The site on the Imm33 domain-containing protein from Enterovibrio posed a mixed chemical problem. An exposed strand edge rich in glutamate lay beside a largely nonpolar surface of short helices and loops, so one 75-residue minibinder had to accommodate charge, backbone hydrogen bonding and hydrophobic packing. All structures and binding effects described here were computed, not measured, and may be mistaken.

Target sequence: MTQHTELNGNSSHSPILLGYVIVNKKLIDDGKSIGYFYRETPDSSEDSGWRFFTGEETQEFVDNAENFVLYSASKLAALHPAILPFLGLNAPVELEWYEDDYVLVEEA

Starting binder: RRRRRFRRSRRRRRVKLNESTLAEFFRQQGEDGIRAYLELLEEVKEIAEEEGGDPDTIELFEYYWEFMEEIFREQ

Modelled complex:
Amino acid sequence: MTQHTELNGNSSHSPILLGYVIVNKKLIDDGKSIGYFYRETPDSSEDSGWRFFTGEETQEFVDNAENFVLYSASKLAALHPAILPFLGLNAPVELEWYEDDYVLVEEA
Amino acid sequence: RRRRRFRRSRRRRRVKLNESTLAEFFRQQGEDGIRAYLELLEEVKEIAEEEGGDPDTIELFEYYWEFMEEIFREQ
Repeated sequence: MTQHTELNGNSSHSPILLGYVIVNKKLIDDGKSIGYFYRETPDSSEDSGWRFFTGEETQEFVDNAENFVLYSASKLAALHPAILPFLGLNAPVELEWYEDDYVLVEEA
Repeated sequence: RRRRRFRRSRRRRRVKLNESTLAEFFRQQGEDGIRAYLELLEEVKEIAEEEGGDPDTIELFEYYWEFMEEIFREQ
């Protein structure tokens, strides 16, 4: 039996696994609420793969990279604590605000 | 580079995550995943406390801390 013996083990040196997220600046600067977020394959080792939106953006807004910033996952969670239960979910995953909580969104 | 953001035209299924379902996701990640998430929770709490955090936010953190720690103890 061959196990994966690479250092997949304990990474207790790192204070967080999530690192950074990409987030609409309005969620940080303008008091907007998070209405939609998803996790995809990261761009780099420090990128968690999480992307956060108000849910009201136009496609033109989203296409403009200057509207988004790389931001600490823990700082974002402290500012928007309702996302906290979901941050450990593995990609791919997609969530939206519905009624009174975030729900998973799946293709039917 | 961008990804498709919203799905307005297709049938979409909404799935609520209850505590039982969430616990199962974390158990499947193993001790390393649970420990890493607990470290995130601790960092979030420290930030919230340093910035005069809203008591409701701190209570939410404490709720999920206890939730995750119980899962960790069961490992």

Initially, the binder's arginine-rich N-terminal segment paired with the target strand at Leu104 and Glu106, while its three helices covered the surface from target Ser74 to Leu89.

## Variant 1: positions 6 and 11

Prediction placed p.Phe6Trp with p.Arg11Trp level with the starting design, which was retained. In the binder's N-terminal loop, Trp6 kept contact with target Tyr36 but lost Gly55. Trp11 preserved the backbone hydrogen bond to target Ala108 without packing against it. The larger rings found no new partners.

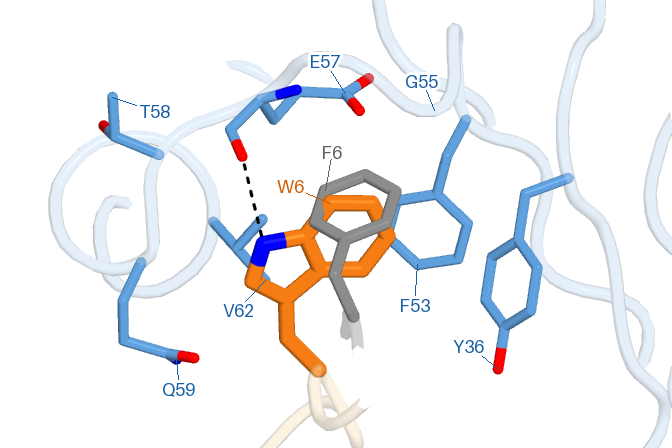
The p.Phe6Trp site near target Tyr36 and Gly55, with the old binder laid onto the new pose, the old side chain gray, the new one orange and target residues blue. Throughout, dashed lines are the polar contacts of just the one model drawn; some don't hold up in repeat predictions, and the text doesn't count them.

## Variant 2: position 44

Relative to the working design, p.Val44Leu was predicted to bind worse. Val44, in the binder's second helix, had rested against target Ser74, Ala77 and Ala78. The variant could not be placed reliably, so crowding by the longer leucine remained only an inference.

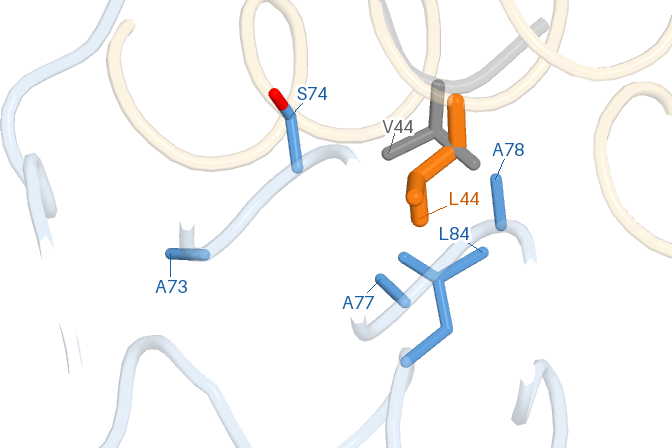
The p.Val44Leu variant laid onto the earlier pose, beside target Ser74, Ala77 and Ala78.

## Variant 3: positions 11 and 39

When the binder took on p.Arg11Leu and p.Glu39Asn, its predicted engagement was preserved, and neither was adopted. Leu11 retained the backbone bond to target Ala108, which needs no particular side chain. Position 39, in the second helix, merely grazed target Pro15 before and Ile16 afterwards.

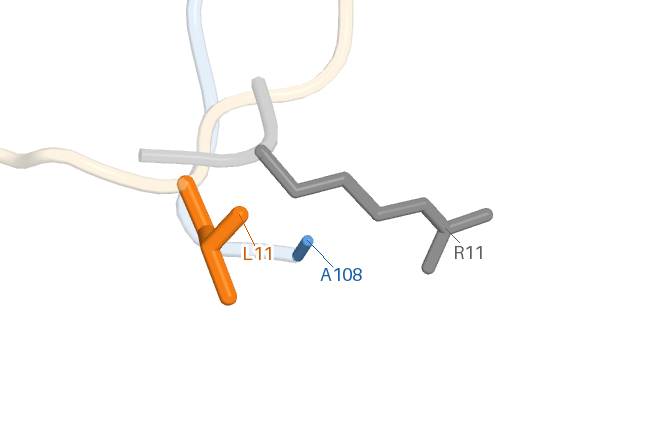
The p.Arg11Leu site beside target Ala108.

## Variant 4: positions 29 and 44

With p.Gln29Leu and p.Val44Thr, the binder was predicted to be a tighter partner and became the working design. Loop residue 29 gave up a hydrogen bond from its side chain to the backbone of target Gly88, and only brushed Gly88 and Asn90. Threonine, branched and sized like valine, maintained the packing on target Ser74, Ala77 and Ala78. Binder Arg13 gained a salt bridge to target Glu106, but neither substitution could be credited separately.

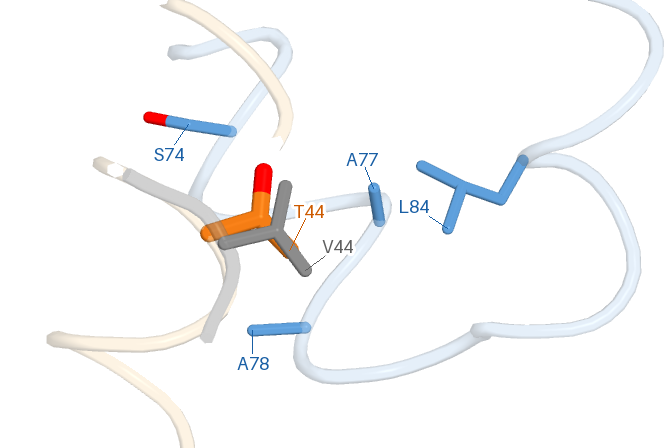
The p.Val44Thr site against target Ser74, Ala77 and Ala78.

## Variant 5: position 29

Modelled binding after p.Leu29Met moved neither up nor down, so leucine stayed. The flexible methionine settled against target Gly88. Elsewhere, binder Arg3 gained a salt bridge to target Asp63 while binder Arg12 lost one to Glu96, changes that may have cancelled.

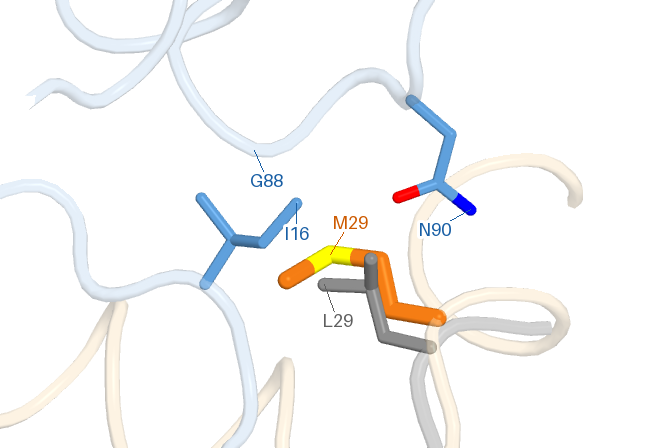
The p.Leu29Met site near target Gly88 and Asn90.

## Variant 6: positions 16 and 41

All told, the variant carrying p.Lys16Leu and p.Leu41Ala was predicted to bind more weakly. Lys16, just beyond the binder's strand, had lain against target Val103, whereas leucine made no lasting contact. Ala41, in the second helix, still reached target Leu84 but offered less nonpolar surface. Either change could have been responsible.

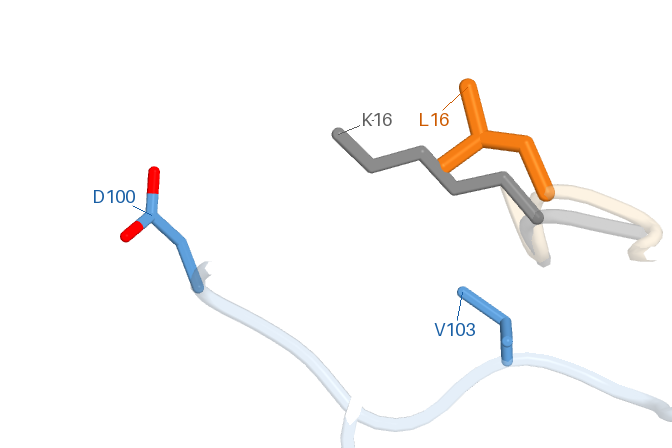
The p.Lys16Leu site near target Asp100 and Val103.

## Variant 7: position 33

Prediction placed p.Gly33Glu above the working design, and it was carried forward. Glycine in the second helix had made no persistent contact, whereas glutamate packed against target Ile16. Binder Phe26 and Tyr37 also picked up target Gly88 and Leu18, respectively. With no new salt bridge, the benefit plausibly came from packing or from replacing a residue that destabilizes helices.

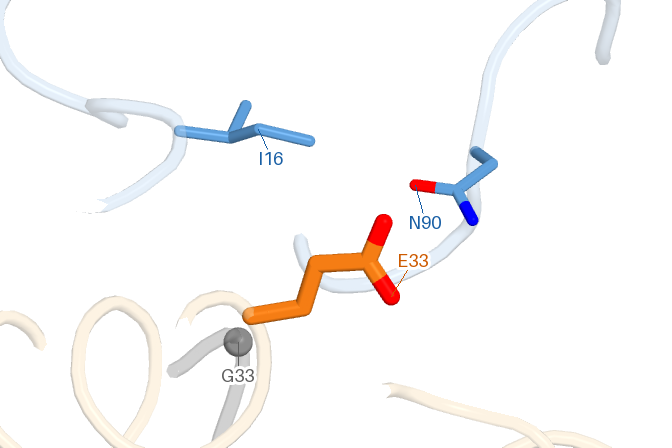
The p.Gly33Glu site near target Ile16 and Asn90.

## Variant 8: positions 14 and 33

Relative to the working design, p.Arg14Glu with p.Glu33Ala was predicted to bind far worse. Binder strand residue 14 still lay on target Tyr98 and Val103, but its salt bridge to Glu96 became a close approach of like charges. Because Ala33 kept the contact with target Ile16, repulsion was the likelier cause, although it was not tested alone.

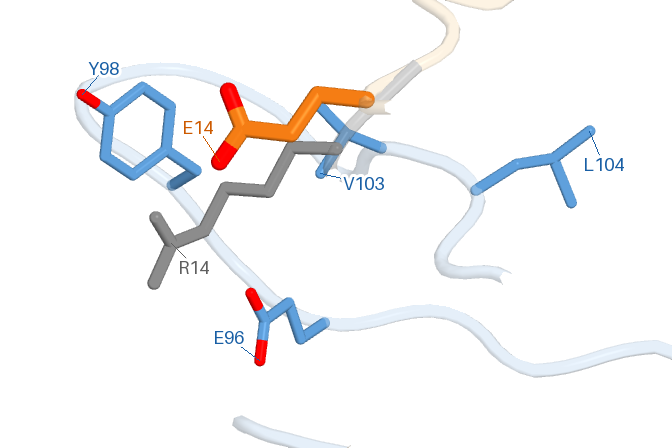
The p.Arg14Glu site beside target Glu96, Tyr98 and Val103.

## Variant 9: position 60

Taking on p.Leu60Tyr impaired the binder's predicted engagement. Leucine in the third helix had touched target Pro81, and tyrosine reached both Pro81 and Pro85. The broader contact did not explain the decline, though a bulky polar ring may have fitted poorly there.

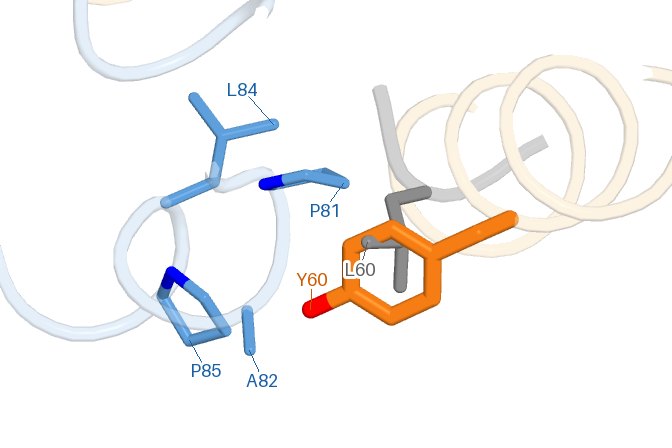
The p.Leu60Tyr site beside target Pro81 and Pro85.

## Variant 10: position 44

With p.Thr44Glu, the binder was expected to be a much looser partner. Threonine had sat against target Ala77 and Ala78, and the variant yielded no dependable pose. Glutamate would presumably have forced a long, charged group against methyl groups unable to compensate it. Like leucine, it exceeded the size of valine and threonine.

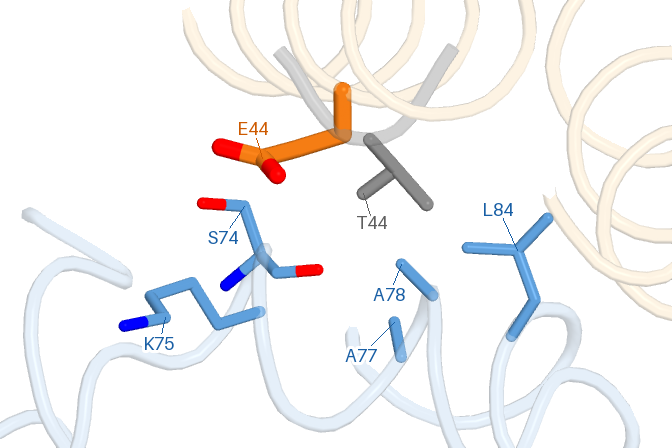
The p.Thr44Glu variant laid onto the earlier pose, beside target Ala77 and Ala78.

## Variant 11: positions 13 and 41

Modelled binding after p.Arg13Lys and p.Leu41Ile moved upward, and both entered the working design. Lys13 kept the backbone pairing with target Glu106 and added packing against it, while Ile41 retained target Leu84. Binder Phe25 newly met target Leu104. These conservative changes may have refined the fit, but their contributions were inseparable.

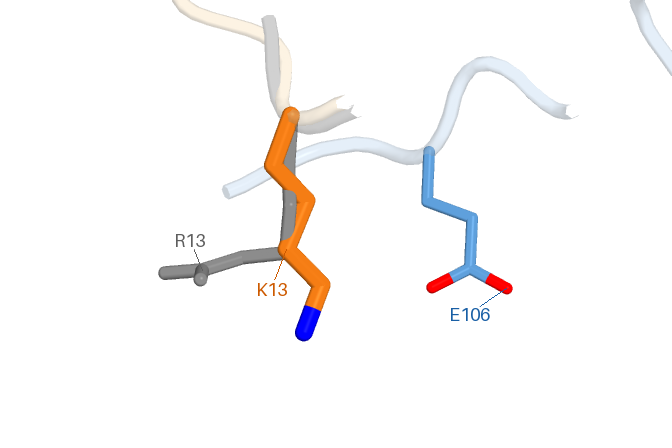
The p.Arg13Lys site beside target Glu106.

## Variant 12: position 64

All told, p.Tyr64Phe was predicted to bind more strongly and was kept. Without the hydroxyl, this third-helix ring extended its contact from target Pro85 to Leu84 as well. Binder Leu40 also reached Leu84, and binder Tyr37 gained a hydrogen bond to the target Gly88 backbone. A wholly nonpolar ring appeared to suit this hydrophobic patch.

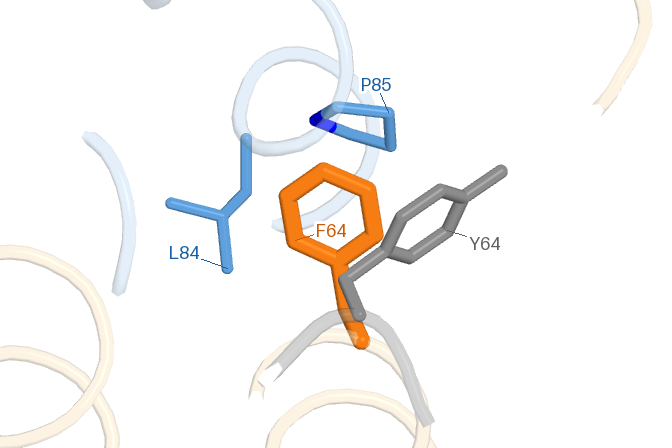
The p.Tyr64Phe site against target Leu84 and Pro85.

## Variant 13: positions 60 and 63

Prediction placed p.Leu60Tyr with p.Tyr63Val far below the working design. Leu60 had by then no stable target contact, whereas tyrosine packed on target Pro81 and hydrogen-bonded to its backbone. Position 63, also in the third helix, stayed off the interface. Binder Phe26 shifted from target Gly88 and Leu89 to Pro85, suggesting disturbed helix packing. Tyr60 had been unfavorable alone, but Val63 may have added to the loss.

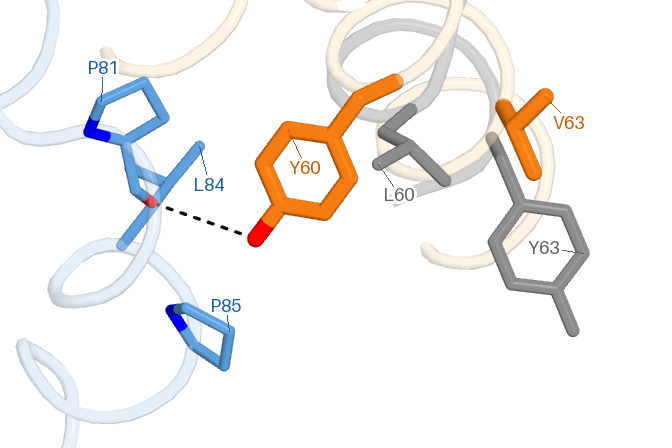
The variant with p.Leu60Tyr and p.Tyr63Val near target Pro81, Leu84 and Pro85.

## Variant 14: position 15

Relative to the working design, p.Val15Thr was expected to bind about the same, and valine remained. Threonine lost the packing on target Glu106 but kept the backbone bond to Leu104, apparently the more important role of this strand position.

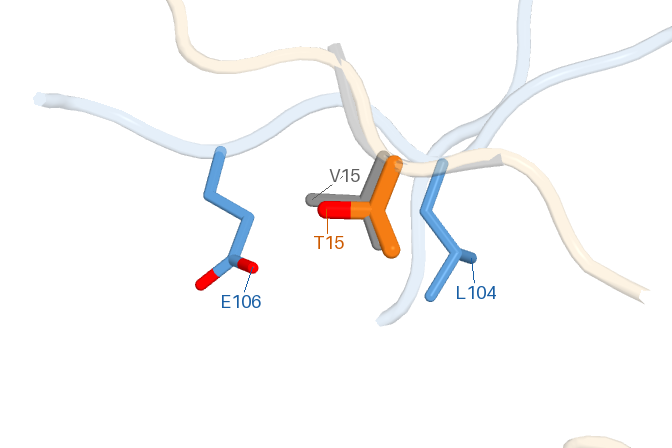
The p.Val15Thr site beside target Leu104 and Glu106.

## Variant 15: positions 13 and 37

When the binder took on p.Lys13Arg and p.Tyr37Phe, predicted engagement was preserved, and the working design stood. Arg13 added a salt bridge to target Glu106. In the second helix, Phe37 lost tyrosine's hydrogen bonds to the target backbone at Leu84, Pro85 and Gly88, but packed on Leu18, Leu84, Leu87 and Gly88. Either the hydroxyl was dispensable or the gains offset its loss.

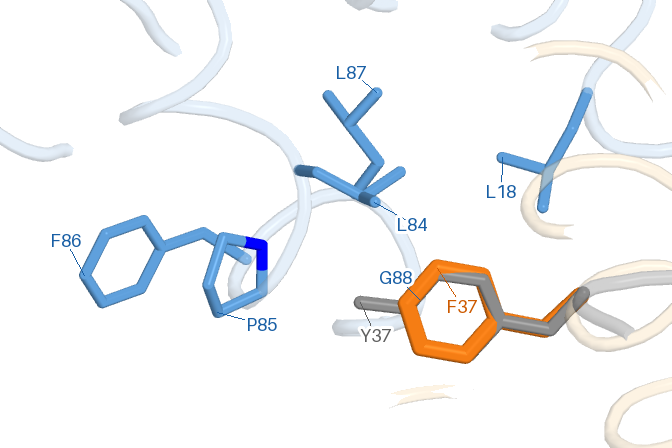
The p.Tyr37Phe site among target Leu18, Leu84, Leu87 and Gly88.

## Variant 16: position 22

With p.Leu22Phe, the binder was predicted to be a looser partner. Leucine in the first helix had only skimmed target Pro85, Phe86 and Leu89, whereas phenylalanine pressed against the first two. Binder Tyr37 lost its hydrogen bond to target Gly88, so the ring may have displaced neighboring contacts.

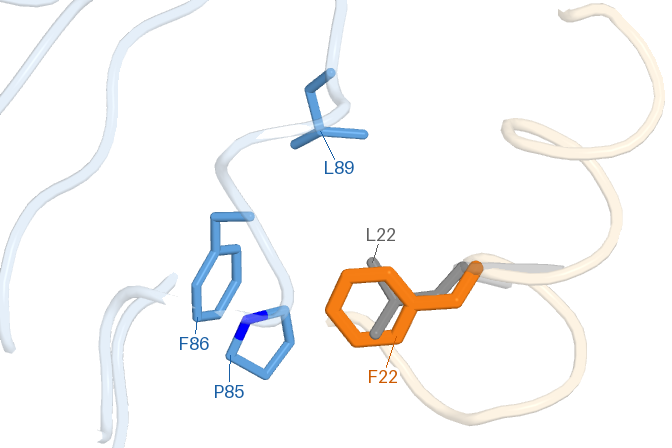
The p.Leu22Phe site near target Pro85, Phe86 and Leu89.

## Variant 17: positions 22 and 64

Modelled binding after p.Leu22Ile and p.Phe64Leu moved sharply downward. Ile22 grazed only target Pro85, and Leu64 still met Leu84 and Pro85, though without an aromatic face. The bond from binder Tyr37 to target Gly88 again disappeared. Side-chain shape seemingly mattered, but at which position was unresolved.

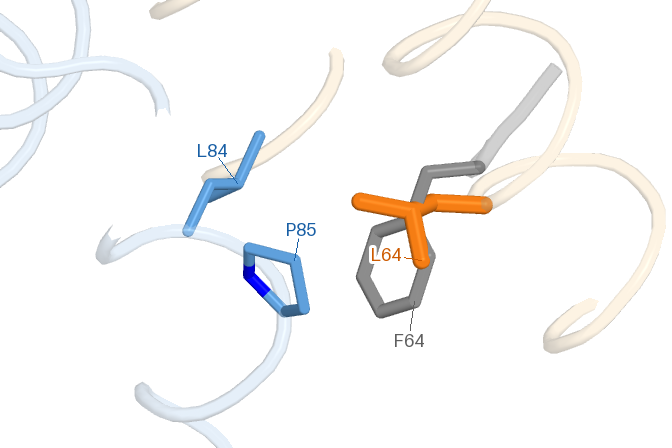
The p.Phe64Leu site against target Leu84 and Pro85.

## Variant 18: position 29

All told, p.Leu29Phe was predicted to bind far more weakly. The ring lay on target Gly88, where leucine had made only glancing contact, but binder Phe26 lost target Leu89 and binder Val15 lost Glu106. Since methionine had reached Gly88 without penalty, the ring's rigid bulk was the likelier problem.

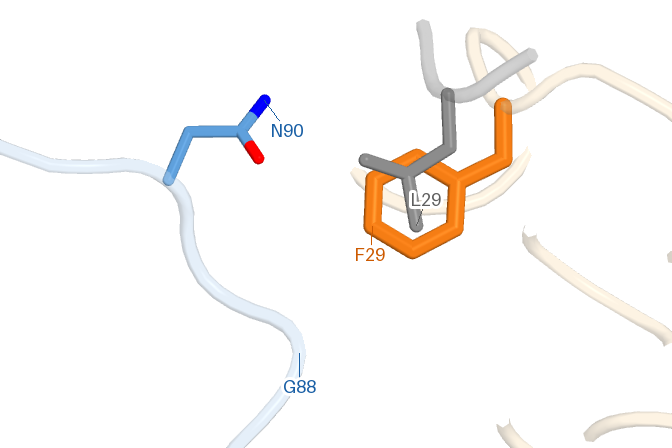
The p.Leu29Phe site near target Gly88 and Asn90.

## The resulting design

The best design was the twelfth variant, which carried p.Arg13Lys, p.Gln29Leu, p.Gly33Glu, p.Leu41Ile, p.Val44Thr and p.Tyr64Phe. It was predicted to bind far better than the starting design, with a confidently modelled interface.

Final binder: RRRRRFRRSRRRKRVKLNESTLAEFFRQLGEDEIRAYLELIEETKEIAEEEGGDPDTIELFEYFWEFMEEIFREQ

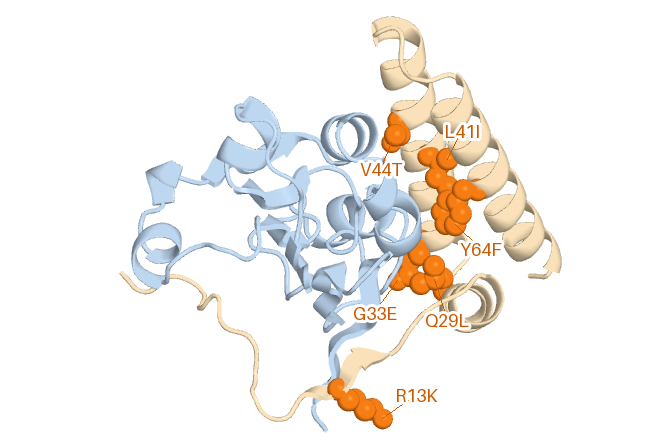
The whole final complex, with the target pale blue, the binder pale orange and side chains that differ from the start as orange spheres.

Along the target's acidic strand edge, the predictions favored backbone pairing through binder positions 11, 13 and 15, whose side chains tolerated some variation. Binder Arg12 and Arg14 supplied positive charge opposite target Glu94 and Glu96, and an acid at position 14 appeared best avoided.

On the nonpolar surface, they favored an aromatic ring at binder position 37, supported by Phe25, Phe26 and Leu40, around target Leu84 to Leu89. Isoleucine at 41 and phenylalanine at 64 suited target Leu84, while position 44 called for a small branched residue against target Ala77 and Ala78. At binder position 33, glutamate was preferred to glycine. The predictions disfavored leucine or glutamate at 44, and aromatic rings at 22, 29 and 60, even where those rings made additional contacts.